# Designing a minibinder against ribonuclease VapC

The target is ribonuclease VapC from Azospirillum.

Target sequence: MKVMFDSNILLYAYDHSGEFHRTASRDLLKRALSRDSVLTLQSLGEFYWVAKRKQRATEDRIARALANLRRMFPVVAADEECFDAAVSVARDHGIPFWDALLWATAQKAGCDVLFSEDYQDGRKLGRVTIVDPFKIENRDFLDVALPPVE

Starting binder: NMTLEEQIEMIKEMLREVRRMIRKARKKIKKAKDSENKDELKFYLELLKAKEKRLKRMLKRLKEELEEEQ

Here is the predicted structure of the unmutated complex.
Amino acid sequence: MKVMFDSNILLYAYDHSGEFHRTASRDLLKRALSRDSVLTLQSLGEFYWVAKRKQRATEDRIARALANLRRMFPVVAADEECFDAAVSVARDHGIPFWDALLWATAQKAGCDVLFSEDYQDGRKLGRVTIVDPFKIENRDFLDVALPPVE
Amino acid sequence: NMTLEEQIEMIKEMLREVRRMIRKARKKIKKAKDSENKDELKFYLELLKAKEKRLKRMLKRLKEELEEEQ
């Protein structure tokens, strides 16, 4: 099973203002290293922008976090086919464009699951299922997709 | 297409690099004075250890496959 994470999960792992999401997101990312997992340039770019704007992180901390994430996880990027698919999905399913682009990139990368804290929880687009990893009803699925680190 | 021997050597190189990164991270943690920076370095070290564990498993599996082919 191959998985991808949206930018919010990355941001939570570095968010010192709240413990629950930070602890849960760090656990997810540790589990992901024992499985096939990928990040996207889109999510890393969103991390940069949000960390700077909303978390007021320094450039040095942002640079270190991004460098560390890129050393740990393969990174994929959207291509023109991802863009065309995202436009179609955004139009036909009423999904915000950037969410559709993230989905299309997950599908291109061969992901089975896109972990996202989003109102789209449980939705399947092509082969990719969107799962909110913080919902208790998703715990059993999460433990199958990403077994706990021993 | 890579042979099993080539895959094994690639994983060994990746494992050596991860172990170097673990040593560097531990040194930085000892020197870190800012608590949030230190916490983030510890998180990075946890990720490195998880990657090391995966690489060890992959190496074991590949060596077993090579023996079965011989």

Every structure and binding outcome here is a computed prediction, not a measurement.

## Along the binder's second helix

Does K53A, which trims a second-helix lysine lying against target E150, make the binder bind better? No, predicted binding stays about the same. Alanine has no lasting contact, so the lysine seems dispensable. Each mutant is compared with the best design so far, and only improvements are carried forward.

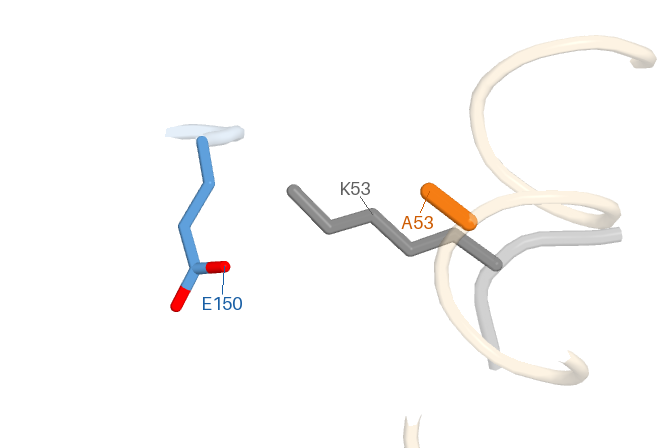
K53A near target E150, with the old side chain gray, the new one orange and target residues blue. Dashes in these pictures mark polar contacts in a single prediction; only those that persist from model to model count as bonds in the text.

Binder F43 nestles among target A13, Y14, R26 and L29. Does F43E make the association less stable? Yes, it is predicted to be far less stable, and the binder cannot be placed reliably. A carboxylate is probably a poor replacement for an aromatic ring in this largely nonpolar site.

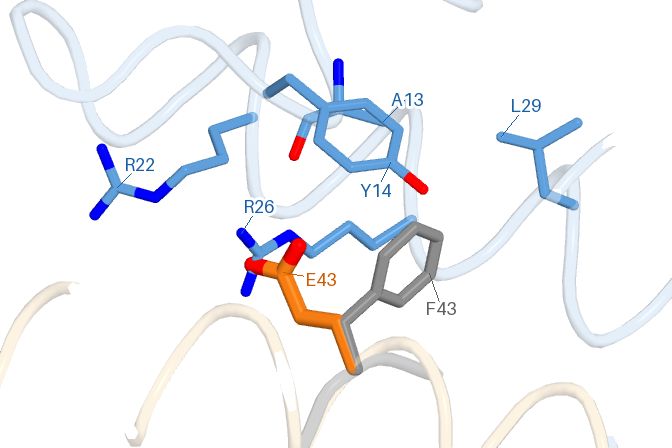
F43E laid onto the earlier design's pose, with target A13, Y14, R26 and L29.

Binder E40 touches target Y14, hydrogen-bonds to H16 and forms a salt bridge with R61. Is the effect of E40D on affinity positive, negative, or null? About null, as modelled. Aspartate keeps these partners and also pairs with target R26, suggesting that a shorter acid can do the same job.

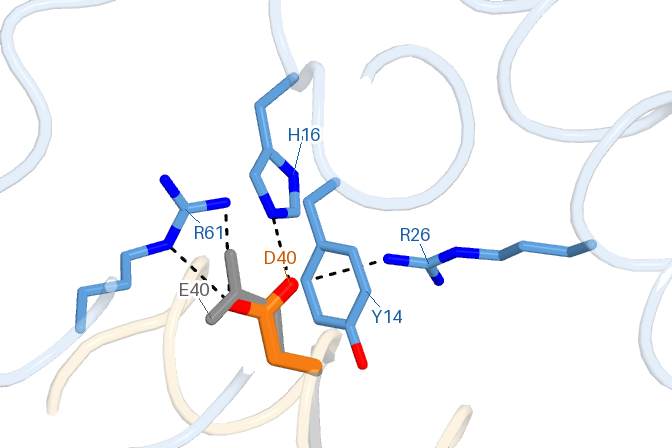
E40D with target Y14, H16, R26 and R61.

Does L48M, at a leucine resting on target M72, improve binding? No, computed binding hardly changes. Methionine meets the same residue, and either hydrophobic side chain appears adequate.

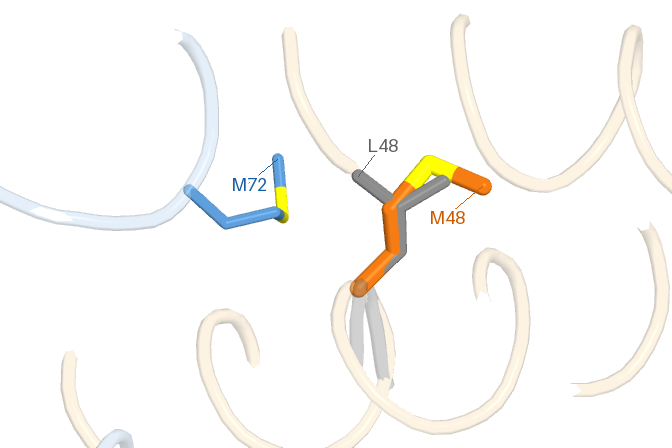
L48M beside target M72.

Binder L41 has no persistent partner, Y44 lies against target N68 and M72, and binder R54 touches target S34 and R35, hydrogen-bonding to the latter's backbone. Does L41M+Y44F+R54Q destabilize the association? No, the predicted association becomes more stable, and all three substitutions are kept. M41 reaches target R64, F44 retains the tyrosine's partners, and Q54 touches target S34 while hydrogen-bonding to the L33 backbone. Extra packing or less positive charge near target R35 may help, but no single substitution can be credited.

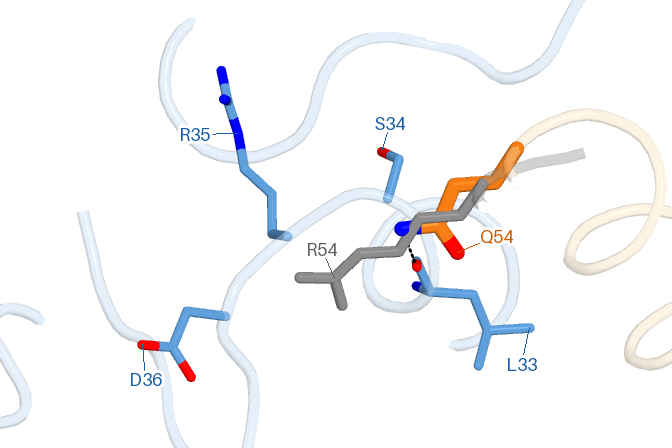
R54Q with target L33, S34 and R35.

Binder L47 sits among target L29, K30, L33 and M72. Is the effect of L47M positive, negative, or null? Essentially null for predicted affinity. Methionine keeps only L33 and M72, which may be enough cover for this hydrophobic patch.

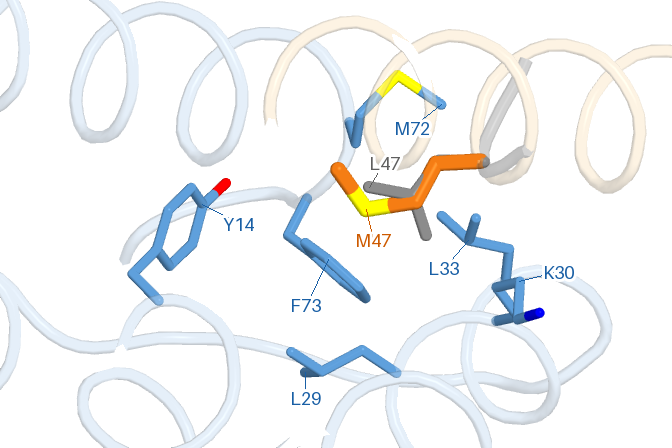
L47M among target L29, K30, L33 and M72.

## Polar contacts around the hydrophobic patch

Binder N37 touches target R61 and hydrogen-bonds to R64. Does N37L strengthen binding? No, modelled binding is about the same. Leucine leans on target R64, perhaps making up for the lost hydrogen bond.

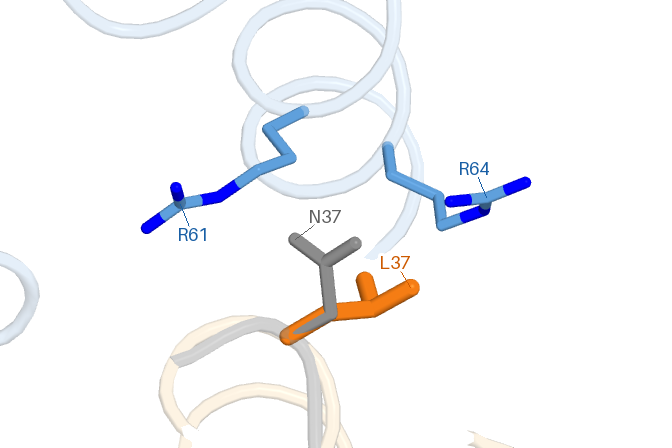
N37L with target R61 and R64.

Does E46P, which replaces a glutamate salt-bridged to target K30, make the complex less stable? Yes, predicted stability falls sharply, and no dependable binding arrangement emerges. Proline lacks the backbone NH that a helix needs, so distortion of the second helix may matter more than the lost charge.

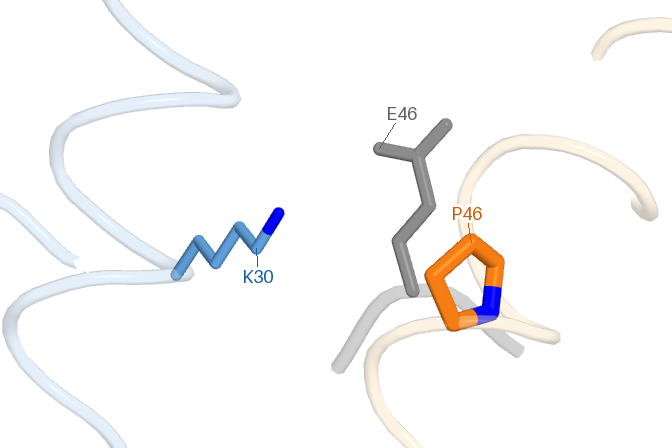
E46P near target K30.

Binder D39 lies against target H16 and pairs with R26. Is the effect of D39A on affinity positive, negative, or null? Strongly negative, by prediction. Alanine only grazes R26, and binder E40 also loses its hold on target H16. The aspartate probably supports a wider polar network.

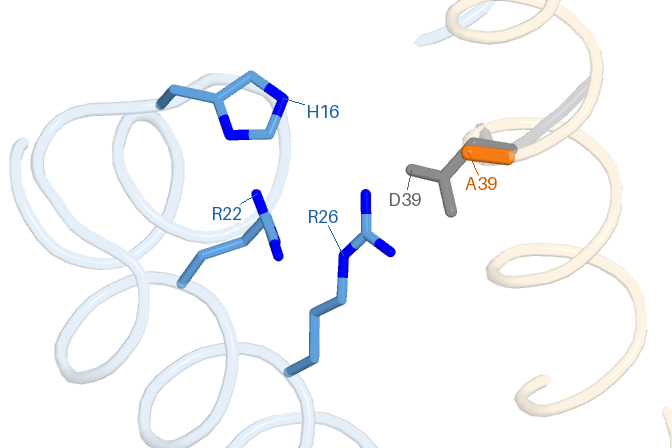
D39A with target H16, R22 and R26.

Binder Q54 touches target S34 and hydrogen-bonds to the L33 backbone. Does Q54H make the binder bind better? Yes, predicted binding goes up, and H54 joins the best design so far. Histidine stays against S34 without the hydrogen bond, so the contacts do not explain the gain.

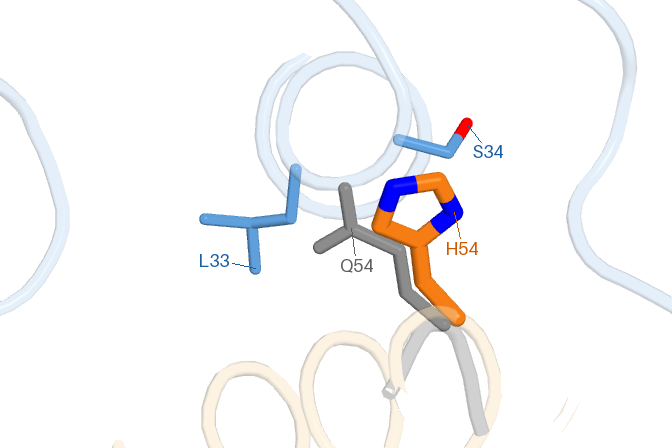
Q54H beside target L33 and S34.

Binder E36 touches target H16 and pairs with R61. Binder E40 meets target Y14 and H16 and now pairs with both R61 and R64, while binder E46 pairs with target K30. Does E36D+E40R+E46D make the association less stable? Yes, far less stable in the prediction. D36 keeps its salt bridge, but D46 scarcely reaches K30, R40 brings positive charge close to R61, and binder N37 loses its hydrogen bonds. Repulsion is a likely contributor, and new contacts elsewhere do not compensate.

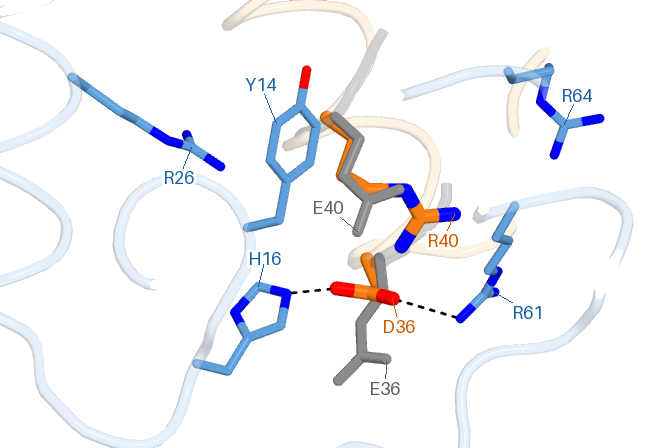
E36D+E40R with target Y14, H16, R61 and R64.

Is the effect of L48E, at the leucine against target M72, positive, negative, or null? Negative for computed affinity. Glutamate still touches M72 and gains a salt bridge with target R71, but binder F44 loses contact with M72. Placing a charge beside this nonpolar patch may cost more than the ion pair returns.

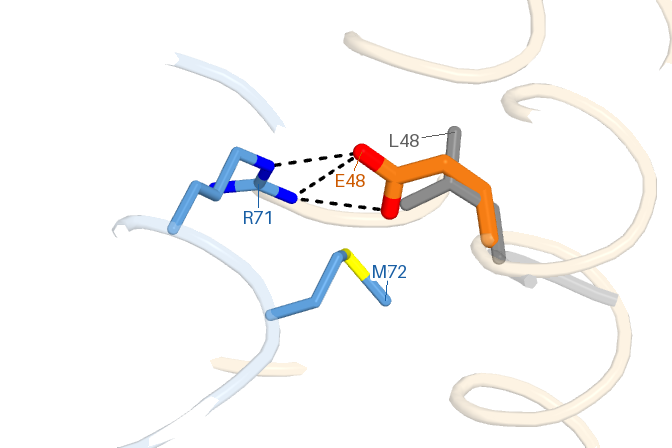
L48E with target R71 and M72.

Does E40L, which removes the acid engaging target Y14, H16, R61 and R64, improve binding? No, the mutant is predicted to bind much worse. Leucine keeps only Y14, and binder N37 and M41 lose packing against the target's arginines. Since aspartate is tolerated here, the negative charge is probably what matters.

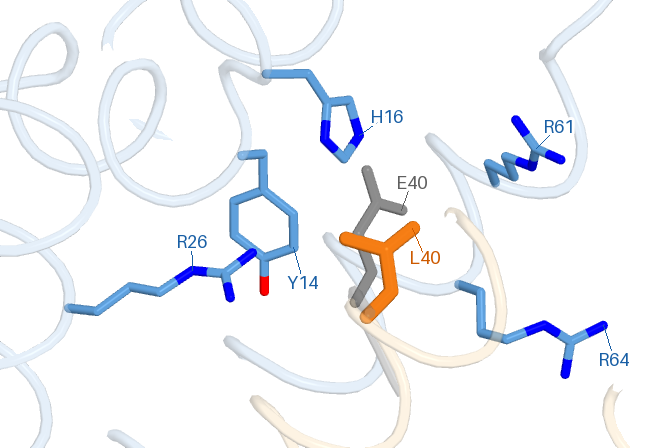
E40L among target Y14, H16, R61 and R64.

## The two ends of the contact surface

Binder A50 just brushes target K30, L33 and V149, and binder H54 rests on target S34. Does A50K+H54Y destabilize the complex? Yes, modelled stability drops. K50 makes fuller contact with the alanine's neighbors and Y54 keeps S34, while binder N37 loses some contacts. A lysine near target K30 may be unfavorable, though the bulkier tyrosine could also be responsible.

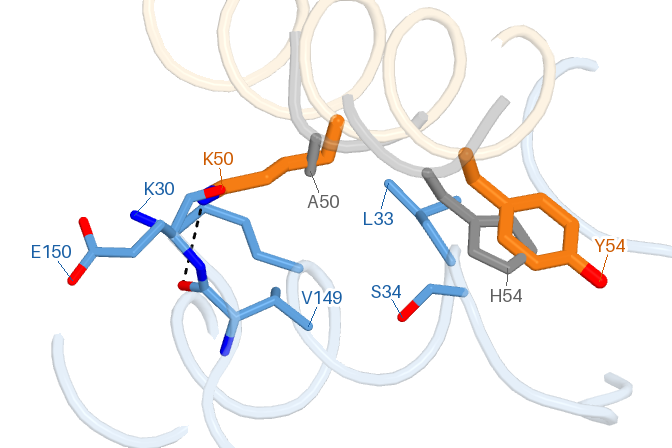
A50K+H54Y with target K30, L33, S34 and V149.

Binder E36 engages target H16 and R61, F44 covers target N68 and M72, and K53 touches target E150. Is the effect of E36D+F44L+K53I positive, negative, or null? Negative, with lower expected affinity. D36 loses the salt bridge to R61, L44 no longer reaches M72, and I53 only skims target V149. Shorter reach at 36 and 44 is a plausible cause, although D36 keeps that bridge in an earlier mutant.

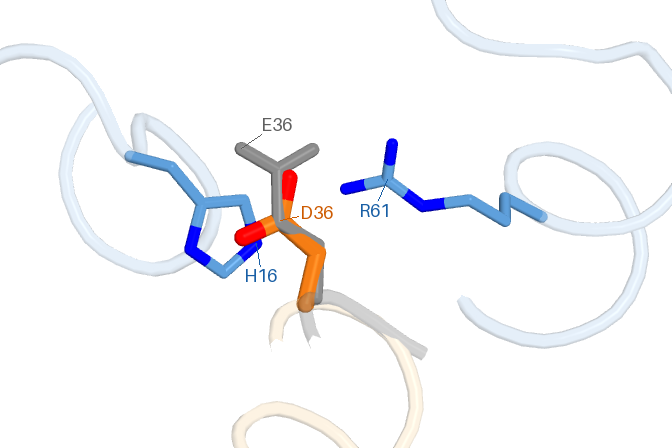
E36D with target H16 and R61.

Binder M10, in the first helix, has no regular target contact, while A50 lies at the edge of target K30, L33 and V149. Does M10S+A50V make the binder bind better? Yes, computed binding improves, and both substitutions are carried forward. S10 also has no partner, but V50 settles against those target residues. Valine probably fills spare space without adding charge, though its effect is not tested alone.

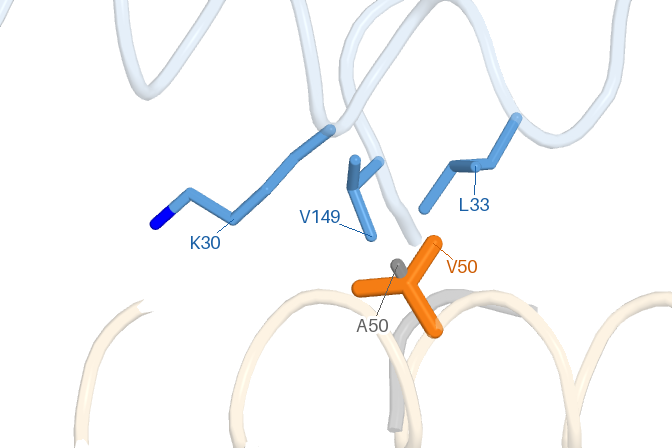
A50V with target K30, L33 and V149.

Does V50P, which replaces that valine against target K30, L33 and V149, make the association less stable? Yes, the predicted loss is large. Proline retains only L33, and distant binder residues N37 and M41 lose packing against target R64, which suggests a disturbed helix.

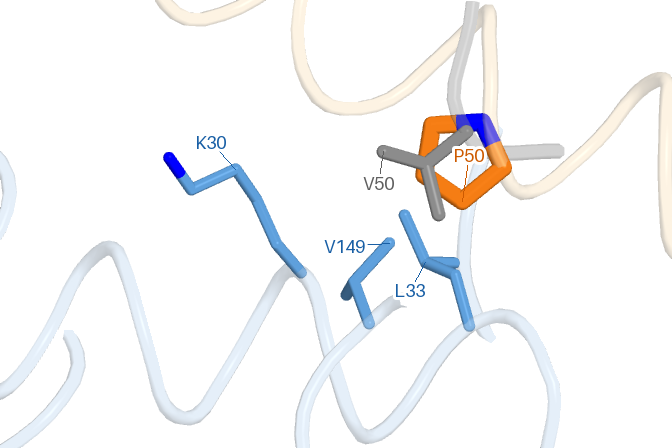
V50P with target K30, L33 and V149.

Binder E17, in the first helix, has no lasting contact, E36 meets target H16 and R61, and L47 sits among target L29, K30, L33 and M72. Is the effect of E17D+E36R+L47N positive, negative, or null? Strongly negative for predicted affinity. D17 remains unengaged, R36 trades a salt bridge for like charge beside R61, and N47 keeps only L33 and M72. Methionine at 47 is tolerated with those same partners, so asparagine's polarity, repulsion at 36, or both are likelier causes than lost contacts alone.

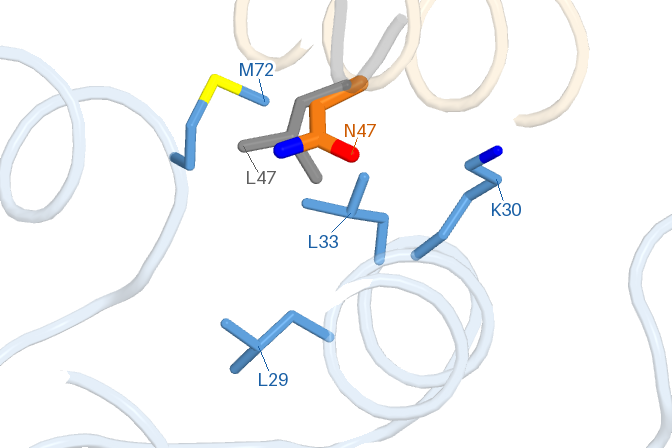
L47N among target L29, K30, L33 and M72.

Binder N37 hydrogen-bonds to target R61 and R64, and binder E40 pairs with both while touching target Y14 and H16. Does N37F+E40F strengthen binding? No, predicted binding is far weaker. F37 hardly meets the arginines, and F40 lies against target Y14, R64 and A65 without the acid's polar bonds. Aromatic bulk apparently cannot replace this network.

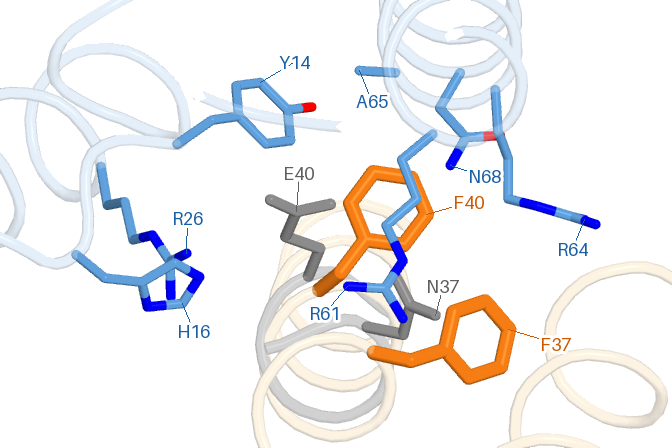
N37F+E40F with target Y14, H16, R61, R64 and A65.

## What the target wants from a binder

The best design overall carries M10S+L41M+Y44F+A50V+R54H, with position 54 reached by way of glutamine. It is predicted to bind far better than the starting binder, and its interface is modelled with confidence.

Final binder: NMTLEEQIESIKEMLREVRRMIRKARKKIKKAKDSENKDEMKFFLELLKVKEKHLKRMLKRLKEELEEEQ

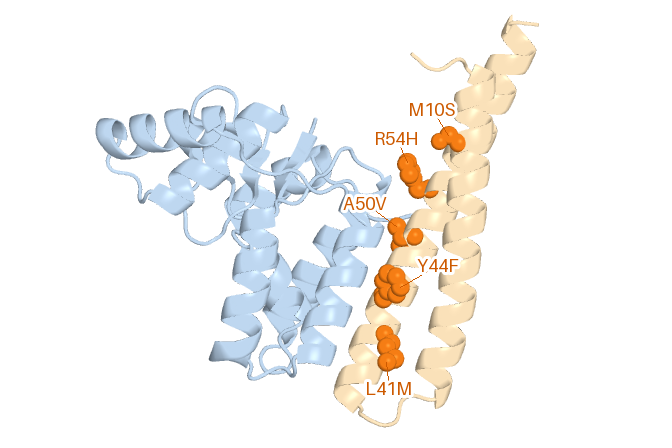
The final complex, with the target pale blue, the binder pale orange and side chains that differ from the start as orange spheres.

The predictions favor an unbroken second helix with acids at one end, facing target H16, R26, R61 and R64. Binder D39 and an acid at 40 have the clearest support. The case for E36 rests on combined substitutions, and position 37 accepts asparagine or leucine.

In the middle, they favor hydrophobic side chains: F43 against target A13, Y14 and L29, and leucine or methionine at 47 and 48 against target M72. Binder M41, F44 and V50 belong to improved designs, though none is tested alone. At the other end, histidine at 54 is preferred to glutamine beside target S34, while binder K53 appears optional.

The predictions argue against proline in this helix, negative charge at 43 or 48, loss of the acids at 39 and 40, and probably positive charge facing target R61.